The target is a bacterial glutamyl-tRNA amidotransferase.

Target sequence: MSILTQLEQDIKEAMKARQEARLGAVRLIKSTVKNKEIELIRPLSEAEFFDVLSSMGKQRRDSIEQFEKANRMDLVAKEKSELEIIESYLPKRLSDEELTAVIEKTIQATGAKGAKDMGVVMKALKAETSGRVDGKTLADRVKSHLS

Starting binder sequence: SRILRRLRRDLPKFFEFFRNYMKDAEEDGYDSEGRREEALKQFKFEFERMIVNQLQKIKEEEEKQ

Modelled complex:
Amino acid sequence: MSILTQLEQDIKEAMKARQEARLGAVRLIKSTVKNKEIELIRPLSEAEFFDVLSSMGKQRRDSIEQFEKANRMDLVAKEKSELEIIESYLPKRLSDEELTAVIEKTIQATGAKGAKDMGVVMKALKAETSGRVDGKTLADRVKSHLS
Amino acid sequence: SRILRRLRRDLPKFFEFFRNYMKDAEEDGYDSEGRREEALKQFKFEFERMIVNQLQKIKEEEEKQ
């Protein structure tokens, strides 16, 4: 079953259950995926789907911070509602210990020695880390391990 | 201006996204007149989020100079 077909099924279930917030959020996810697939002229892989969800999640976290500064707690609540649903489609996040282990395993497997090897390590990490850790956090941690 | 340049770049994509969002909601075969009102509220919210994020990016770029 394709990602879009699963999202369409989830939309139908949310309508049947009268879950208005979920319906709106899943429609947003579907529309974002469709736009991305139009740009690529192919379906998304699972990892690419997780990248889309992670980007949507980061956008909501950034907006929450700005709306909190503006004391717009009504908008914060709406952002948090959407964020929760987005995160329900992501795999379980890596703990600090799991992240360290996967980084060290990957550095050893690739033979990486220093900062010049950053790209090779990041590419090799993609399948295990997509959707499970913030991309900036991952990059900072890999850089730290290679220095 | 930086905000006008960012808006001119991103508004066509935002509008196309919203058009597709509305089309998908209609194709679900759901006969709720309230769907249009809910979609317009979502549009307003998405637009507010886009503006806030663009202004924050401009501020960050200026602080790095």
């Amino acid at each position: 079953m394709s990602i879009l077909t699963q999202l369409e099924q989830d939309i139908k279930e949310a309508m049947k259950a009268r879950q208005e917030a979920r319906l709106g959020a899943v429609r947003l996810i579907k529309s974002t995926v469709k736009n991305k697939e139009i740009e690529l002229i192919r379906p998304l892989s699972e990892a690419e789907f997780f990248d889309v969800l992670s980007s949507m999640g980061k956008q909501r976290r950034d907006s929450i911070e700005q709306f909190e500064k503006a004391n717009r707690m009504d908008l914060v609540a709406k952002e948090k509602s959407e964020l929760e649903i987005i995160e329900s489609y992501l795999p379980k996040r890596l703990s600090d210990e799991e992240l360290t282990a996967v980084i060290e395993k990957t550095i050893q497997a690739t033979g990486a020695k220093g900062a010049k090897d950053m790209g090779v390590v990041m590419k090799a990490l993609k399948a295990e880390t997509s959707g499970r850790v913030d991309g900036k956090t991952l990059a900072d941690r890999v850089k730290s391990h290679l220095s | 201006s930086r905000i006008l340049r960012r808006l001119r770049r991103d508004l066509p994509k935002f509008f196309e996204f919203f058009r597709n969002y509305m089309k998908d909601a209609e194709e679900d075969g759901y006969d709720s007149e309230g769907r249009r009102e809910e979609a317009l509220k979502q549009f307003k919210f998405e637009f507010e989020r886009m503006i806030v994020n663009q202004l924050q990016k401009i501020k960050e770029e200026e602080e790095k100079q």

All structures and binding outcomes here are computed predictions, and none has been tested by experiment.

Problem: The starting binder is the template, the best design so far, on which each step builds. Its Arg49 forms salt bridges with target Glu79 and Glu82 and lies against Gln59, near Arg60. What does Arg49Asp do?

Solution: The modelled interaction gets weaker, and the edit is dropped. No reliable bound arrangement emerges, probably because a short, negative side chain replaces attraction to the glutamates with repulsion.

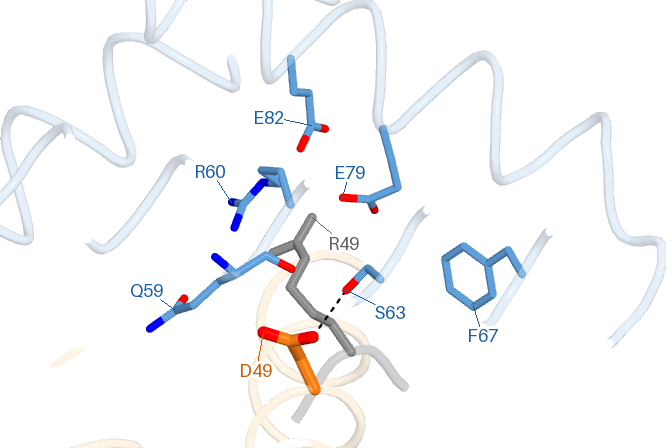
Arg49Asp near target Arg60, Glu79 and Glu82, with the old side chain gray, the new one orange and target residues blue. In every panel, a dashed line is a polar contact in that particular model; some don't hold up in repeat predictions, and the text doesn't count them.

Problem: Binder Phe17 rests on target Leu28, Ser31 and Thr32, and binder Ala25 on Arg27. How does Phe17Asn + Ala25Trp fare?

Solution: Predicted binding is about the same, so the template stands. Asn17 hydrogen-bonds to Ser31 and Trp25 lies against Arg27, while binder Asp24 loses its salt bridge to target Lys34. Gains and losses may cancel.

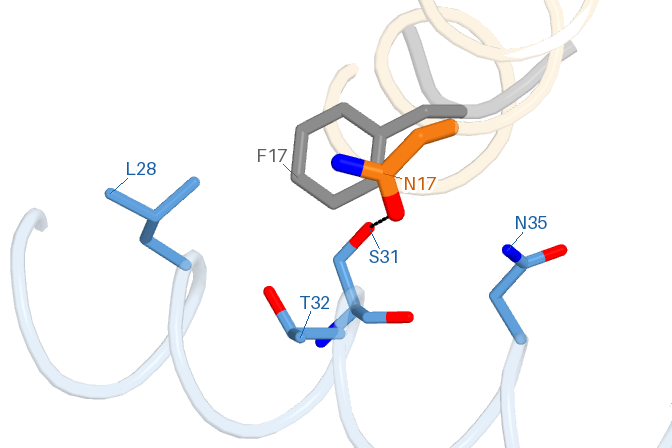
Phe17Asn beside target Leu28, Ser31 and Thr32.

Problem: Binder Asp24 pairs with target Lys34, and binder Arg49 with Glu79 and Glu82. What follows from Asp24Pro + Arg49Gln?

Solution: The pair is predicted to impair binding and is discarded. The binder cannot be placed with confidence. Proline may disturb the first helix and glutamine cannot form salt bridges, so either edit could be responsible.

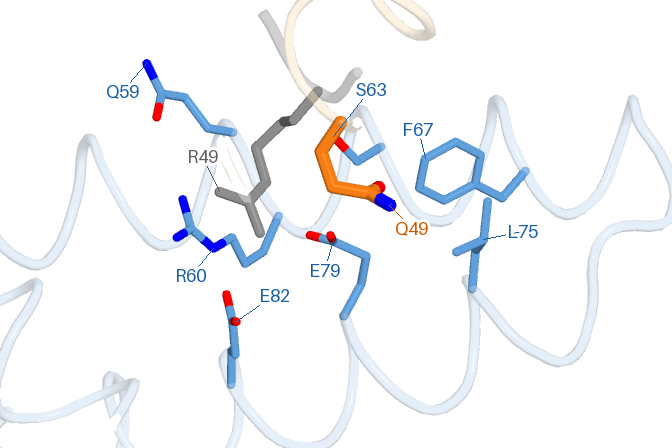
Arg49Gln near target Arg60, Glu79 and Glu82.

Problem: Gln56, on the binder's second helix, touches and hydrogen-bonds to target Gln66. What happens with Gln56Lys?

Solution: The modelled interaction gets stronger, and Lys56 enters the template. It still touches Gln66 and adds salt bridges to target Asp62 and Glu65. A positive charge appears to suit this acidic patch better than a neutral amide.

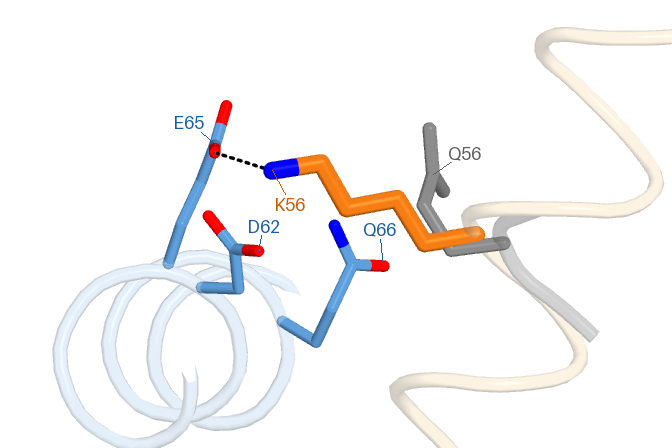
Gln56Lys with target Asp62, Glu65 and Gln66.

Problem: Binder Gln42 hydrogen-bonds to target Lys78 and Glu82. How does the design respond to Gln42Tyr?

Solution: This edit is predicted to diminish binding, so Gln42 stays. No trustworthy complex results. Glutamine can donate and accept hydrogen bonds between these opposite charges, and a bulky ring probably cannot reproduce its geometry.

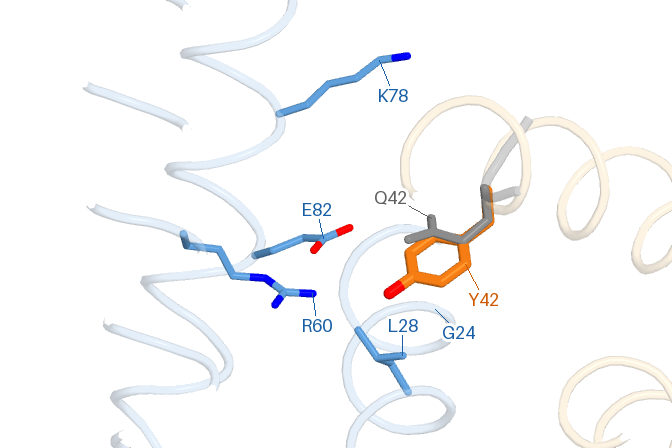
Gln42Tyr near target Leu28, Lys78 and Glu82.

Problem: Binder Asn20, initially hydrogen-bonded to target Asn35, makes no consistent contact in the current template. What comes of Asn20Leu?

Solution: Leucine is predicted to boost binding and is carried forward. It settles against Asn35, although binder Ala25 loses touch with target Arg27. A nonpolar side chain may cover this stretch of target helix more dependably than an intermittent hydrogen bond.

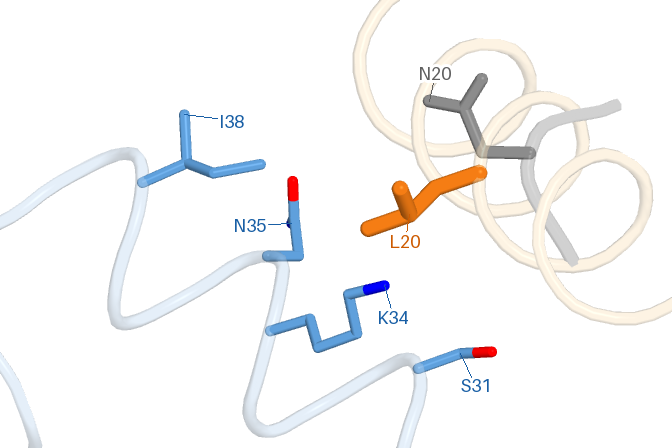
Asn20Leu beside target Ser31, Lys34, Asn35 and Ile38.

Problem: Binder Phe45 sits against target Leu75, Lys78 and Glu79. What is the effect of Phe45Trp?

Solution: The modelled interaction gets much weaker, and the edit is rejected. Trp45 adds contact with target Phe67 and a hydrogen bond to Glu82. Elsewhere, binder Asp28 loses its salt bridge to target Lys30, and binder Tyr30 leaves Leu23 and Arg27. The larger ring may shift how the whole binder sits.

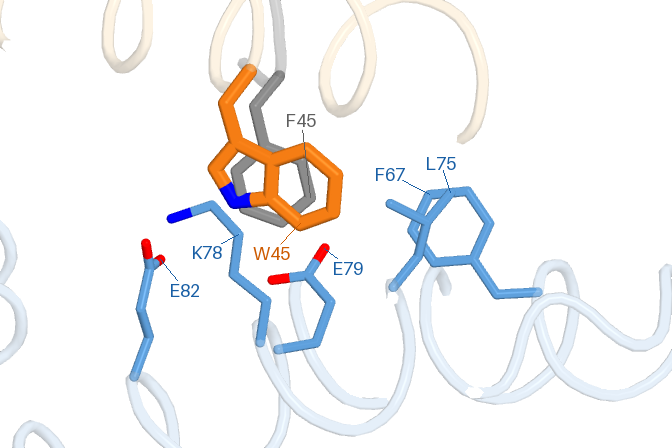
Phe45Trp among target Phe67, Leu75, Lys78, Glu79 and Glu82.

Problem: Binder Leu20 lies against target Asn35. What does Leu20Trp change?

Solution: Predicted binding weakens, leaving leucine in the template. Trp20 contacts target Lys34 and Ile38 instead of Asn35. The site seems to suit a medium-sized nonpolar group better than a broad ring, though the contacts alone do not establish why.

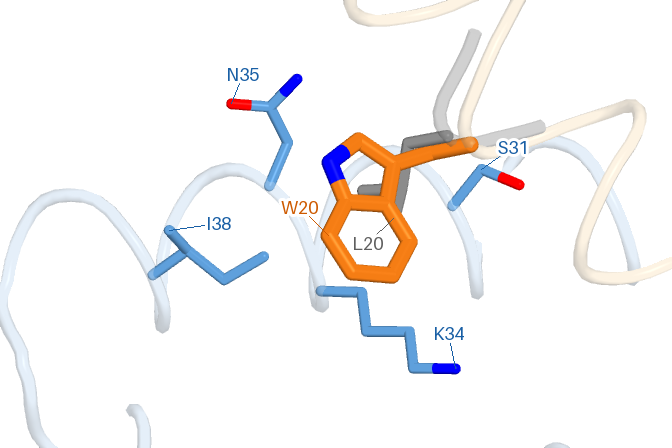
Leu20Trp near target Lys34, Asn35 and Ile38.

Problem: Binder Glu27 only grazes target Lys34. How does Glu27Trp turn out?

Solution: It is predicted to impair binding and is set aside. Trp27 finds no lasting partner, while binder Asp28 parts from target Lys30 and binder Tyr30 from Leu23 and Arg27. The ring may unsettle its neighbours, and removing a negative charge near this basic surface may also hurt.

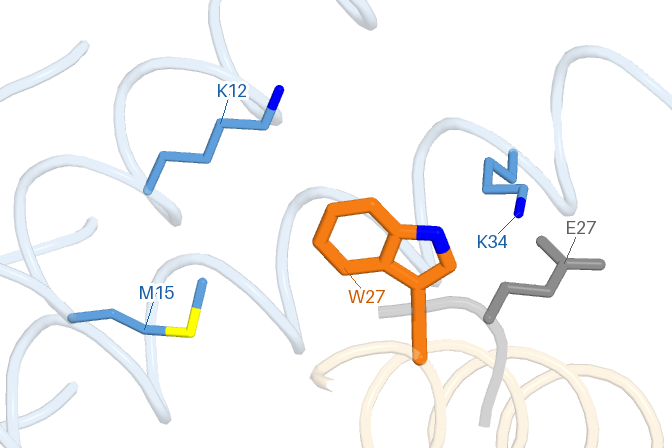
Glu27Trp with target Lys12, Met15 and Lys34.

Problem: Binder Asp28 forms salt bridges with target Arg27 and Lys30, while binder Phe45 touches Leu75, Lys78 and Glu79. What about Asp28Val + Phe45Tyr?

Solution: Together they are predicted to diminish binding, and neither is kept. Val28 trades the salt bridges for contact with target Ile11 and Met15, and Tyr45 retains Leu75 and Lys78 but loses Glu79. Lost charge pairing or the added hydroxyl could be the cause; this step cannot separate them.

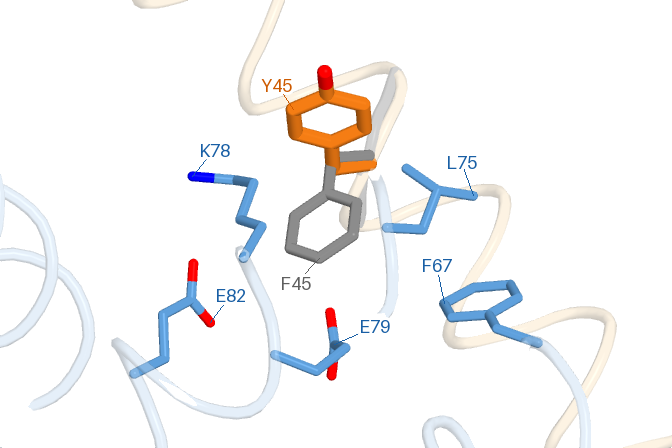
Phe45Tyr near target Leu75, Lys78 and Glu79.

Problem: Binder Phe17 still rests on target Leu28, Ser31 and Thr32. Where does Phe17Ile lead?

Solution: The edit is predicted to improve binding and joins the template. Ile17 touches Ser31, Thr32 and Asn35. Binder Leu20 now reaches Ser31 too, and binder Tyr21 gains a backbone hydrogen bond with it. A compact branched side chain may let the helices nestle together, outweighing lost salt bridges to target Lys30 and Lys34.

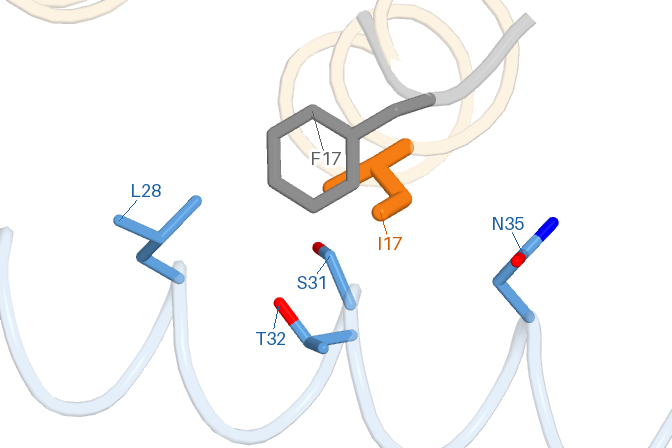
Phe17Ile beside target Leu28, Ser31, Thr32 and Asn35.

Problem: Binder Glu37 has no regular contact with the target. Does Glu37Ala matter?

Solution: The modelled interaction is essentially unchanged, and the template keeps Glu37. Alanine finds no steady partner either, as expected for a position away from the interface.

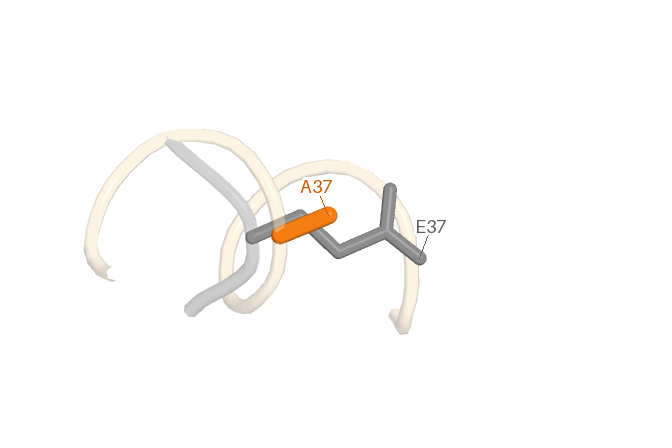
Glu37Ala, with no target residue close enough to draw.

Problem: Binder Glu16 just brushes target Asn35, and binder Phe45 touches Leu75, Lys78, Glu79 and Glu82. What results from Glu16Arg + Phe45His?

Solution: With both edits the modelled interaction gets stronger, and both are adopted. Arg16 hydrogen-bonds to Asn35 and forms a salt bridge with target Glu39. His45 stays against Leu75, Lys78 and Glu79 and hydrogen-bonds to Glu79, while binder Phe43 gains contact with target Leu28. Each new residue plausibly complements an acidic neighbour, but neither can be credited alone.

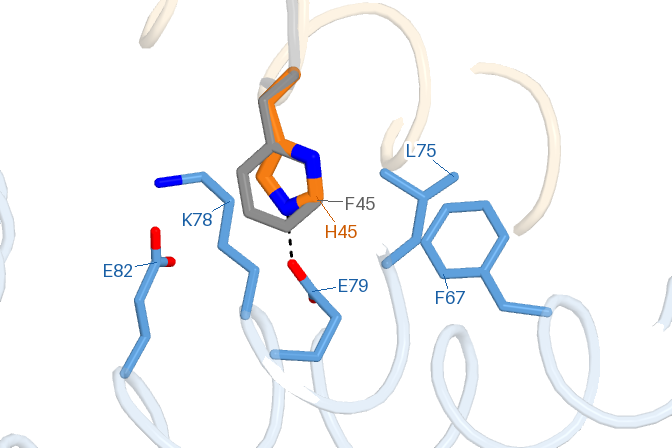
Phe45His with target Leu75, Lys78, Glu79 and Glu82.

Problem: Binder Asn53 touches target Ser63 and hydrogen-bonds to the target backbone around Gln59 and Ser63. What does Asn53Leu bring?

Solution: Predicted binding holds about level, so Asn53 remains. Leu53 lies against Gln59, Asp62 and Ser63, but the hydrogen bonds disappear, as do binder Lys56's salt bridges. Extra packing may roughly offset those losses.

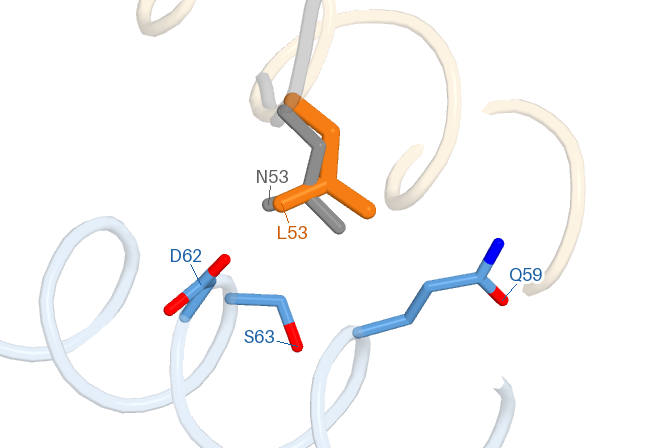
Asn53Leu beside target Gln59, Asp62 and Ser63.

Problem: Binder Ile17 contacts target Ser31, Thr32 and Asn35. How does Ile17Val compare?

Solution: The prediction shows no clear change in binding, and isoleucine is retained. Valine touches the same residues, suggesting that the branched shape matters more than isoleucine's extra carbon.

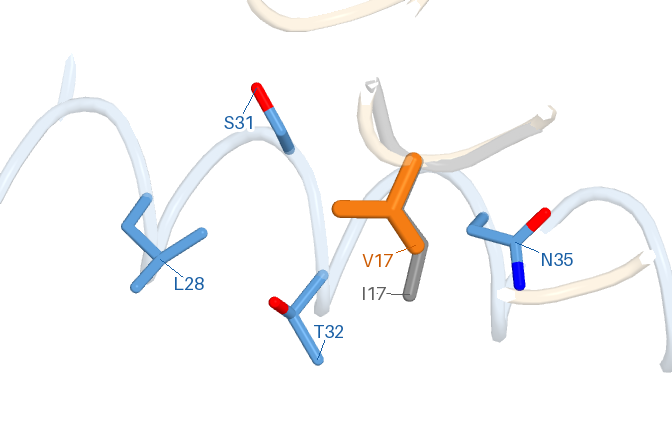
Ile17Val near target Ser31, Thr32 and Asn35.

Problem: Binder Arg49 lies along target Gln59 and Arg60 and pairs with Glu79 and Glu82. What happens with Arg49Tyr?

Solution: Tyrosine is predicted to diminish binding sharply and is not kept. It touches Gln59, Arg60, Ser63 and Glu79 and hydrogen-bonds to Arg60 and Glu79. Yet the salt bridges vanish, along with binder Gln42's hydrogen bonds. Every replacement tried here removes the positive charge, which probably matters more than added contact.

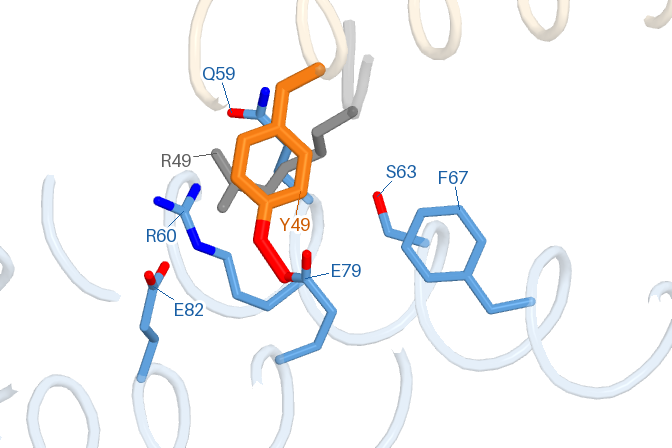
Arg49Tyr among target Gln59, Arg60, Ser63, Glu79 and Glu82.

Problem: Binder Glu46 touches target Leu28 and forms a salt bridge with Arg60, close to the like-charged Glu82. What does Glu46Tyr do?

Solution: The modelled interaction gets far weaker, so Glu46 stays. Tyr46 keeps only the Leu28 contact, and binder Gln42, Phe43 and His45 lose their hold on target Glu82, Leu28 and Leu75, respectively. Pairing with Arg60 seems to outweigh any repulsion from Glu82, and the ring may also crowd its neighbours.

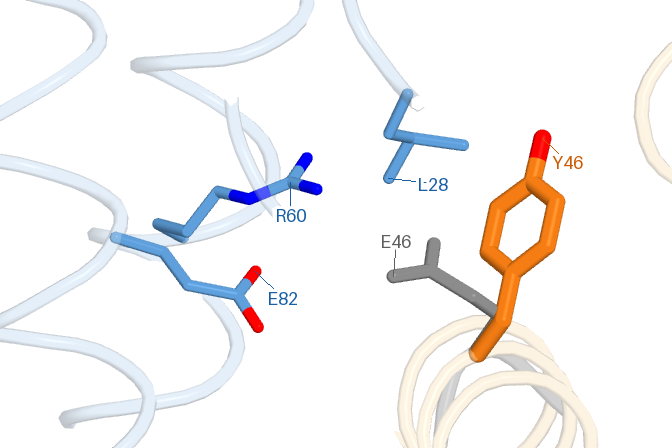
Glu46Tyr with target Leu28, Arg60 and Glu82.

The best design overall carries Glu16Arg + Phe17Ile + Asn20Leu + Phe45His + Gln56Lys. It is predicted to bind far better than the starting binder, with a confidently modelled interface.

Final binder sequence: SRILRRLRRDLPKFFRIFRLYMKDAEEDGYDSEGRREEALKQFKHEFERMIVNQLKKIKEEEEKQ

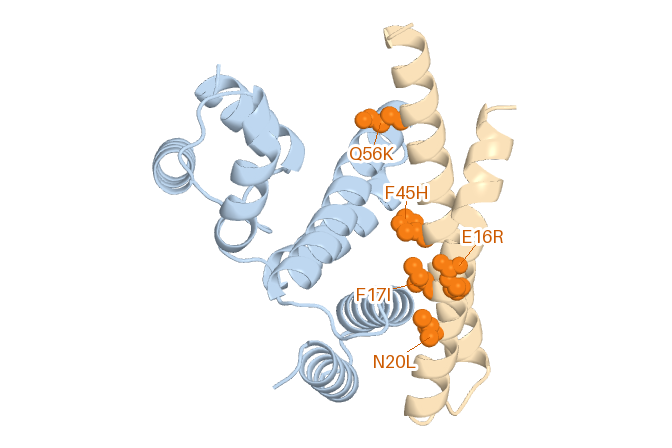
The final complex, with the target pale blue, the binder pale orange and side chains that differ from the start as orange spheres.

Against this target, the predictions favor matched charges along the binder's second helix: Arg49 facing target Glu79 and Glu82, Glu46 facing Arg60, and Lys56 facing Asp62 and Glu65. Binder Gln42 supplies hydrogen bonds to target Lys78 and Glu82. Position 45 accommodates a modest ring, phenylalanine or histidine, against target Leu75, Lys78 and Glu79.

On the binder's first helix, they favor compact nonpolar side chains, isoleucine or valine at 17 and leucine at 20, along the target surface from Ser31 to Ile38. Binder Asp24 and Asp28 meet the basic patch around target Arg27, and binder Arg16 reaches Glu39, though edits at these positions were only tried in combination.

The predictions argue against removing the charges at binder positions 46 and 49, and against tryptophan at 20, 27 or 45 and tyrosine at 42, 46 or 49. Even where such rings add contacts, the models prefer side chains that fit the space and complement the nearby charges.